The binder covered a patch of strands, neighbouring loops and a short stretch of helix on a bacterial protein annotated as a glyoxalase/bleomycin resistance protein/dioxygenase. All structures and binding effects described here were computed, and none was tested experimentally.

Target: MASRIPAGFHTLTPYIVVDDAKAAIELYKAAFGAEVTSLANTPDGKVMNAQLKIGDSMLMLNDEFPEHGVVGPKKIGGTAVTLHMYVEDVDAAWERAVAAGLEVGFPLADQFWGDRYGQLKDSFGHSWSMASKLQG

Starting binder, 75 residues: NKEFEEFYTEAEKELKKAVKRLRRSGKGGLIKELRRKVFRIQRAVAVAANLAKDEKEKKEIIAELGLKAVKKLFS

Predicted complex (target, then binder):
């Protein structure tokens, strides 16, 4: 029986708000190897829905629409969500993300709980973390 | 994605009319929630249209479901 989940999606998909979706798309392409799979714009060029494939996962995002009460982390004054990524090679992923301009929040290092782990923040106010499990 | 842009514009026009009616009738307190409901429909339509299998399904989602849903909010 064919799945009712669209190809490339899983049960959970983050759907974030940013104050400049075109810029965020370019940043996430450079930082995370994101691939844009779909895009829907308003007539004035704001992004209503962008779908980005990052590894095996999907991220959705839209621009702010303050007239509808839709704002991102910078206008809220923070966020309670961290977008955590487990990757096969966190050193390579980290180097790419930092080179693309993400701000280091917690430097990449081996942690006592068994991950090589670090935290990044993007210029849209979203929080990211990356890890690979330590081998043996 | 001209069909979605036209839908968005029409939904915003209807919202503007509804906001004026609510203000004139002293029901301005409902405006914030109405704006949120309209946006939720607009965004859901954008997601569904982006996942449509072909142009026919996309047009059905936008014209049949999206516009009907927005108009129902103002009933």
């Amino acid at each position: 029986m064919a799945s009712r989940i669209p190809a490339g999606f899983h049960t959970l998909t983050p759907y974030i708000v940013v104050d400049d979706a075109k810029a965020a798309i370019e940043l996430y392409k450079a930082a995370f190897g994101a691939e844009v799979t779909s895009l829907a714009n308003t007539p004035d060029g704001k992004v209503m829905n962008a779908q980005l494939k990052i590894g095996d996962s999907m991220l959705m995002l839209n621009d702010e629409f303050p007239e509808h009460g839709v704002v991102g982390p910078k206008k809220i004054g923070g966020t309670a969500v961290t977008l955590h990524m487990y990757v096969e090679d966190v050193d390579a992923a980290w180097e790419r993300a930092v080179a693309a301009g993400l701000e280091v929040g917690f430097p990449l290092a081996d942690q006592f709980w068994g991950d090589r782990y670090g935290q990044l923040k993007d210029s849209f106010g979203h929080s990211w973390s990356m890890a690979s499990k330590l081998q043996g | 994605n001209k069909e979605f842009e036209e839908f968005y514009t029409e939904a915003e026009k209807e919202l503007k009319k509804a906001v004026k009616r609510l203000r004139r009738s002293g029901k301005g307190g409902l405006i914030k929630e109405l704006r949120r409901k309209v946006f939720r429909i607009q965004r859901a339509v954008a997601v569904a249209a982006n996942l449509a299998k072909d142009e026919k399904e996309k047009k059905e989602i936008i014209a049949e479901l999206g516009l009907k849903a927005v108009k129902k909010l103002f009933s």

The binder's first helix laid F4, E5 and Y8 over target N41, T42, P43 and M48, while its E12 hydrogen-bonded to target H68. On the second helix, F39 nestled among target M48, F65, H68 and V70, and R43, A46, V47, N50 and L51 continued the interface across the strands to a loop. Each trial mutated the template, meaning the best binder so far.

## Trial 1

Relative to the template, L15→T + N50→H weakened the predicted association. Binder N50 had rested on target S38 and hydrogen-bonded to N49, whereas histidine only grazed the surface. Binder L15 had made little contact to begin with, so the lost bond was a plausible cause, though binder E12 and R35 also lost their bonds to target H68.

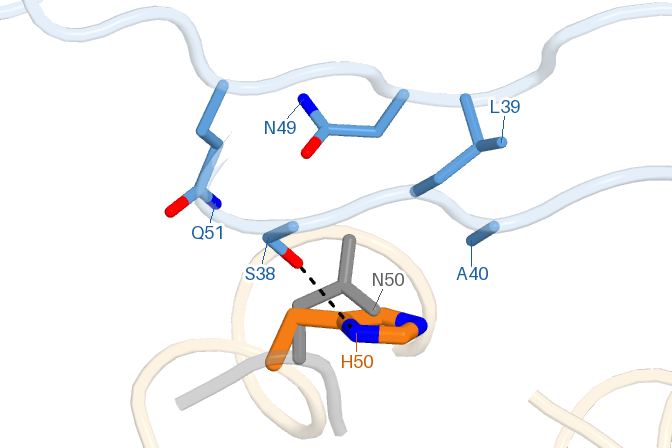
N50→H near target S38, N49 and Q51, with the old side chain gray, the new one orange and target residues blue. These views use one predicted model apiece and draw its polar contacts as dashes; the text counts only contacts that most of the models share.

## Trial 2

For modelled binding, N1→H + L15→V was neutral. Neither new side chain held a steady contact, suggesting that binder L15's light touch on target H68 was dispensable. The template stayed.

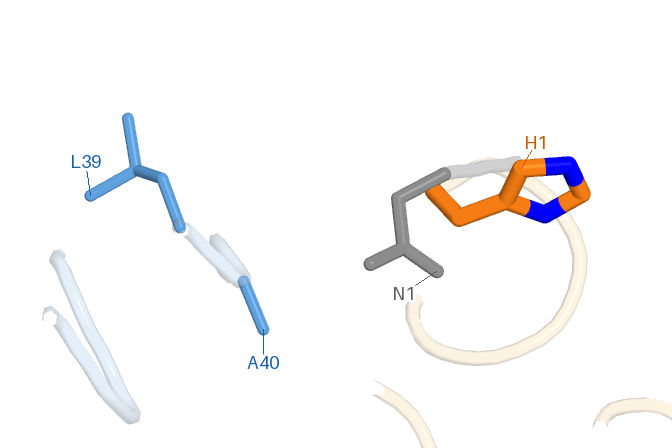
N1→H beside target L39 and A40.

## Trial 3

The N1→H + L15→Y + F39→L variant was predicted to underperform the template. The binder's new leucine still met target M48, F65 and H68 but missed V70, perhaps filling the site less well than a ring. Binder H1 gained a hydrogen bond to the backbone of target L39, while the new tyrosine found no steady partner.

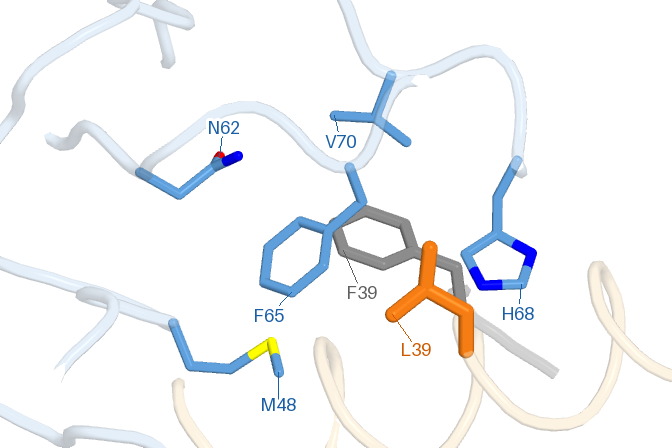
F39→L among target M48, F65, H68 and V70.

## Trial 4

The computed outcome for Y8→L + L15→I + F39→Y was a large loss, with no reliable binding arrangement. Binder Y8 had covered target T42, P43 and M48. Removing its ring, or adding a hydroxyl to binder F39 in mostly nonpolar surroundings, could each have been costly.

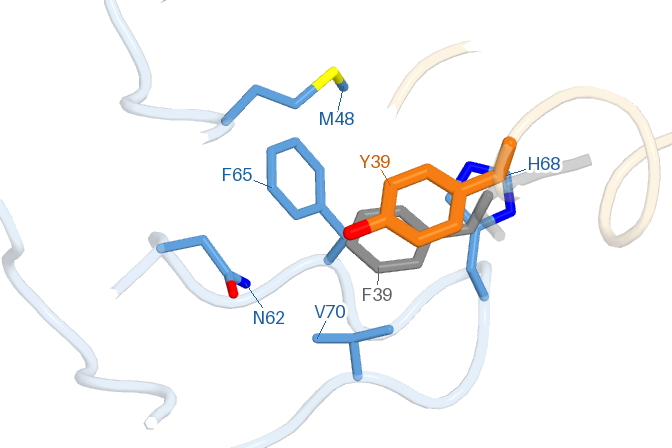
F39→Y with target M48, F65, H68 and V70.

## Trial 5

Against the template, F39→E + N50→L likely lost heavily on binding, and the binder could not be placed with confidence. Glutamate would bring a charge among target M48, F65 and V70, and leucine could not replace the hydrogen bond to target N49.

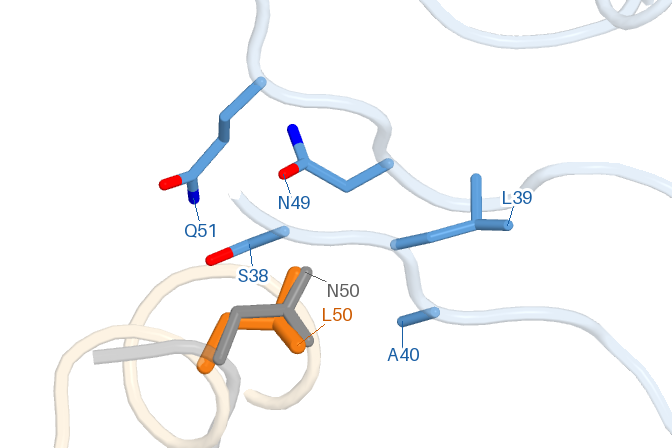
N50→L beside target S38 and N49.

## Trial 6

The predicted binding of F4→M + V47→K was judged far worse, leaving no dependable complex to inspect. Binder F4 had lain against target N41 and M48, and binder V47 against target Y15 and N49. A long, charged lysine may have fitted poorly where a compact valine had sat, but its effect was not isolated.

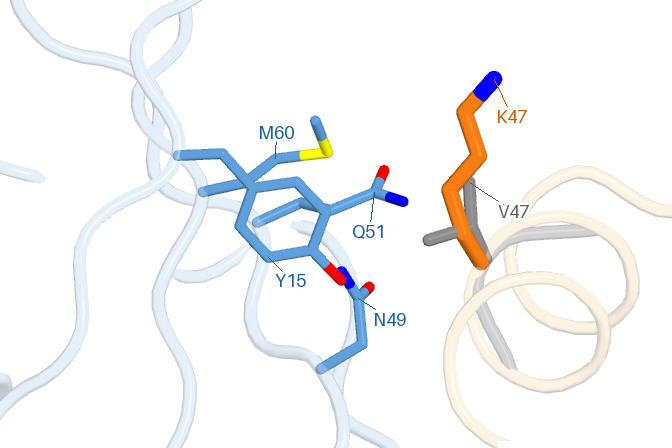
V47→K near target Y15, N49 and M60.

## Trial 7

E12→M + F39→L weakened the modelled association. Methionine gave up binder E12's hydrogen bond to target H68, and binder R35 lost its backbone bond there too. This time leucine kept the phenylalanine's partners, although touching the same residues need not mean fitting them equally well.

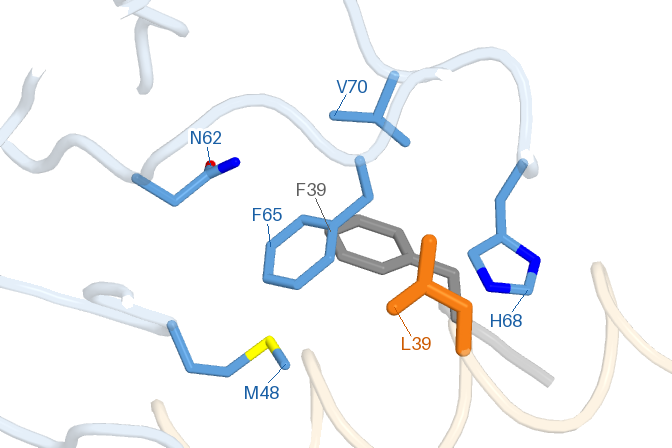
F39→L facing target M48, F65, H68 and V70.

## Trial 8

R35→Q + A46→Q was predicted to be severely detrimental, and no trustworthy placement emerged. Binder A46 had sat against target M48, where glutamine may have lacked room. Binder R35 had bonded to target H68 through backbone, making the role of its side chain harder to read.

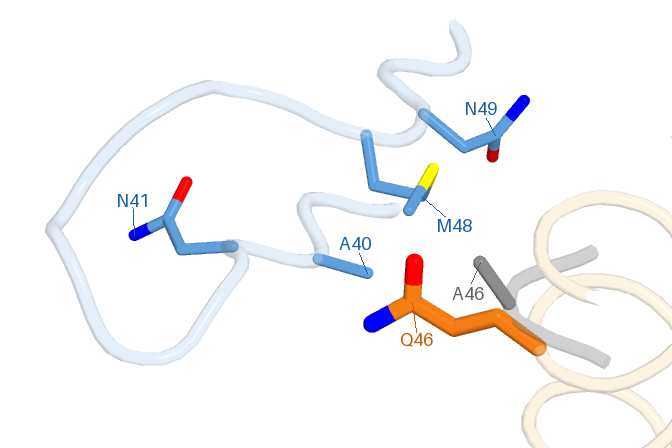
A46→Q beside target M48 and N49.

## Trial 9

In predicted binding, F4→Q + T9→K fell short of the template. Glutamine lost the ring's packing against target N41 and M48 and merely brushed A40. The binder's new lysine settled against target P43, apparently too little to compensate.

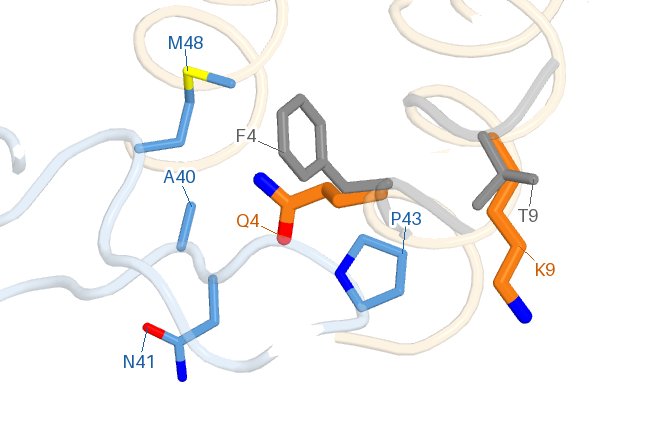
F4→Q + T9→K along target A40, N41, P43 and M48.

## Trial 10

The computed outcome for L51→N + D54→S was a gain, and this variant became the template. At the end of the binder's second helix, asparagine preserved leucine's contacts with target P6 and F9 and added a hydrogen bond to target Q51. Amides can both donate and accept hydrogen bonds, so this pairing was the likelier explanation. Binder position 54, in a loop, made no steady contact either way.

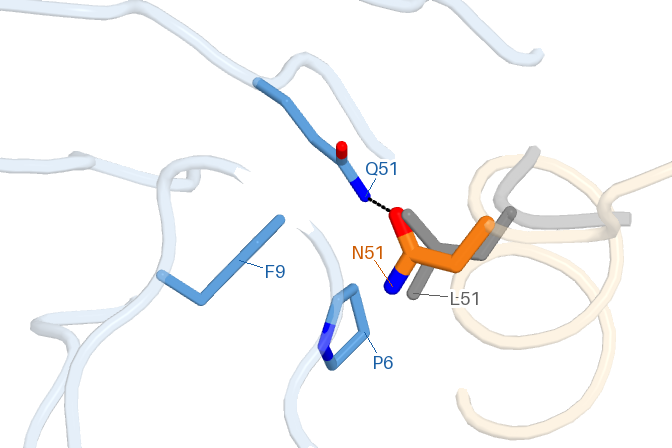
L51→N with target P6, F9 and Q51.

## Trial 11

Q42→F + E64→N likely beat the template on binding, and both mutations were carried forward. Binder Q42 had only skimmed target M48 and H68, whereas phenylalanine packed against M48. Aromatic rings pair well with methionine's flexible, sulfur-containing side chain, which may explain the gain. Position 64, on the binder's third helix, stayed out of contact.

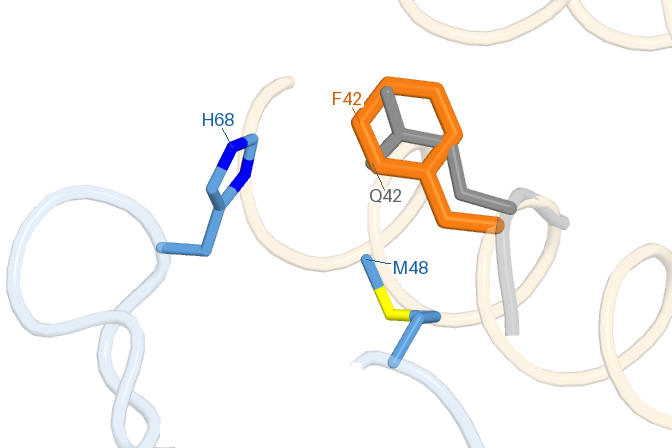
Q42→F beside target M48 and H68.

## Trial 12

The modelled binding of N1→S + F42→Y + F74→T was judged better, and all three entered the template. Tyrosine kept the contact with target M48 and also reached H68, plausibly suiting a site with both nonpolar and polar neighbours. Serine touched target A40 more lightly than asparagine had, and binder position 74 remained off the interface. None was tested alone.

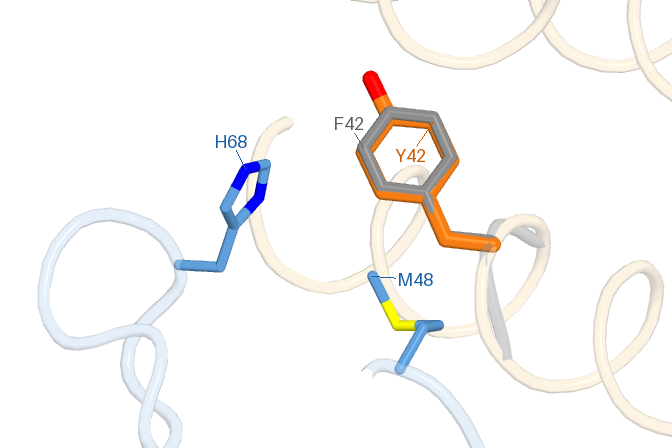
F42→Y against target M48 and H68.

## Trial 13

A49→I + K58→I left the predicted association about the same and was not kept. Neither binder position engaged the target before or after. Binder E12's bond to target H68 disappeared without evident cost.

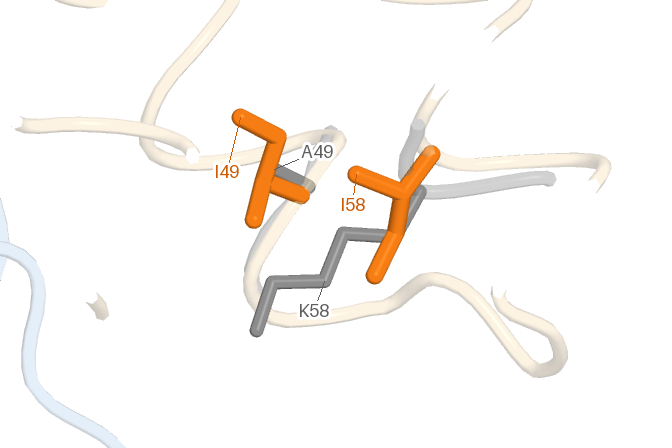
A49→I + K58→I, with no target residue close enough to draw.

## Trial 14

For computed binding, E14→M + A49→I was neutral, so the template stayed. The added nonpolar bulk found no target partner. Binder E12 again lost its bond, and binder E5 and N51 lost contact with target T42 and F9 respectively, suggesting some tolerance at the edges.

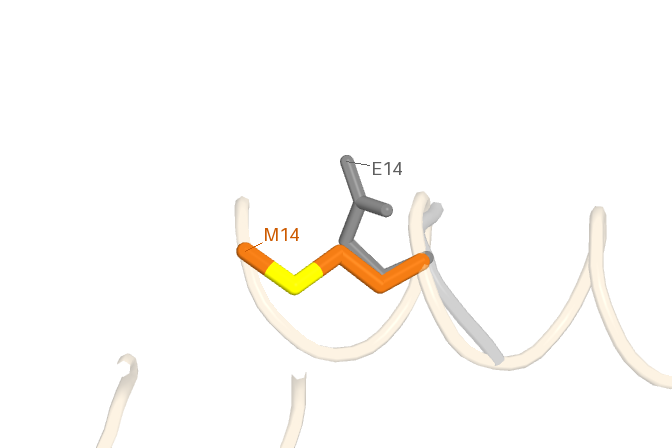
E14→M, with no target residue near enough to show.

## Trial 15

The K13→R + E55→D variant matched the template in predicted binding and was set aside. Both swaps preserved charge at binder positions with no steady target contact.

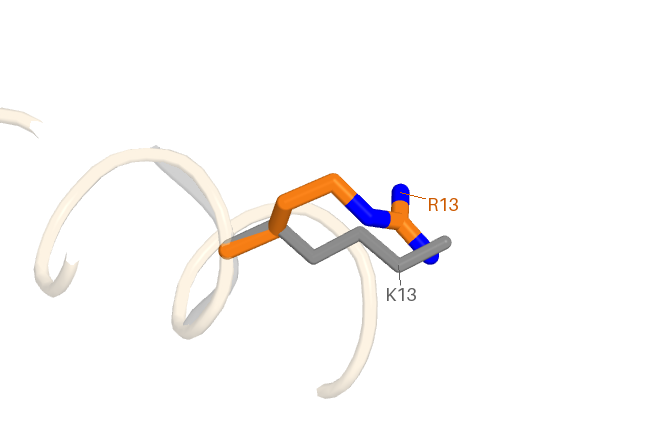
K13→R, with no target residue in drawing range.

## Trial 16

The modelled outcome for E12→R + R43→P + N50→Y was a large loss, with no credible bound arrangement. In the template, binder R43 lay against target Y15 and hydrogen-bonded to its backbone and to target N62. Proline could make neither bond and tends to disrupt helices. The other mutations reversed a charge beside target H68 and put a bulky ring by target N49, so the cause remained ambiguous.

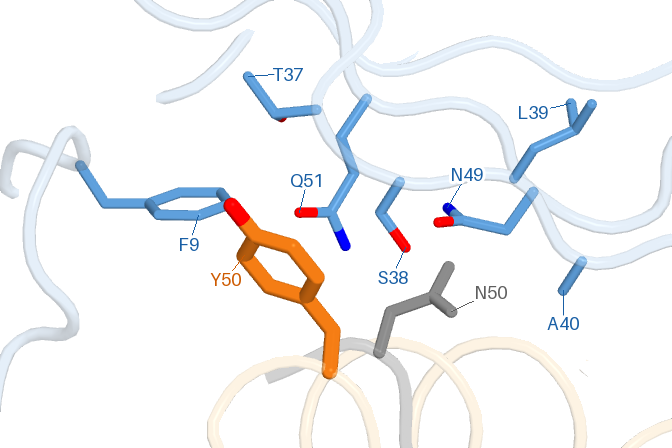
N50→Y near target S38, N49 and Q51.

## Trial 17

V38→A + E60→R likely tied with the template on binding and was not adopted. Neither binder position held a target contact. Binder R43's hydrogen bonds vanished nonetheless, hinting that they were not essential.

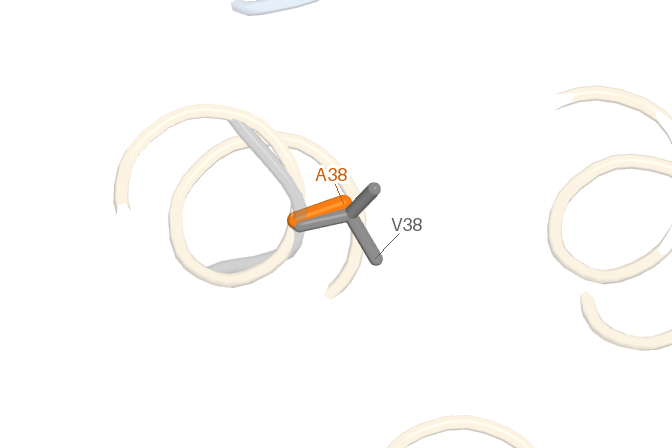
V38→A, with no target residue close enough to draw.

## Trial 18

The predicted binding of F39→L + Y42→E was judged far worse. Leucine retained its target neighbours, but glutamate scarcely reached target M48 and H68, and binder R35 and R43 lost their backbone hydrogen bonds. Removing both rings from around target M48, while introducing a charge, probably undermined the central packing.

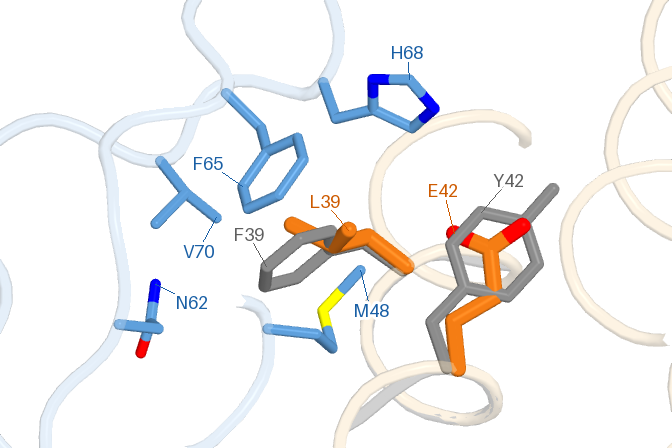
F39→L + Y42→E around target M48, F65, H68 and V70.

## What the target wants

The best design came from trial 12 and carried N1→S + Q42→Y + L51→N + D54→S + E64→N + F74→T. Its modelled interface was confident, and its predicted binding was far better than the starting binder's.

Final binder: SKEFEEFYTEAEKELKKAVKRLRRSGKGGLIKELRRKVFRIYRAVAVAANNAKSEKEKKEIIANLGLKAVKKLTS

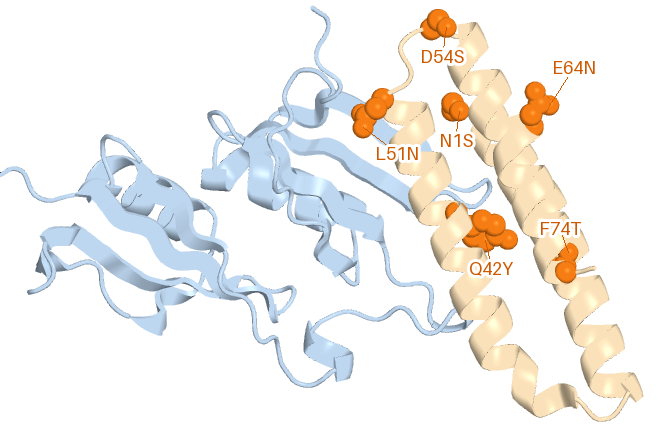
The final complex, with the target pale blue, the binder pale orange and side chains that differ from the start as orange spheres.

The predictions favored aromatic rings around target M48: binder F4 and Y8 on the first helix, and F39 and Y42 on the second, which also reached target H68. They favored compact residues at binder positions 46 and 47, against target M48 and Y15 respectively, and asparagines at 50 and 51 for hydrogen bonds to target N49 and Q51. Binder E12, R35 and R43 supplied further polar contacts, although the E12 and R43 bonds could lapse with little predicted effect.

Changes to avoid, by these predictions, were replacing the rings with nonaromatic residues, changing binder F39 or N50, crowding positions 46 and 47, placing charge at 39, 42 or 47, and putting proline in the second helix. Trials confined to positions away from the interface made little difference. Because every trial combined mutations, these preferences for single positions remained inferences.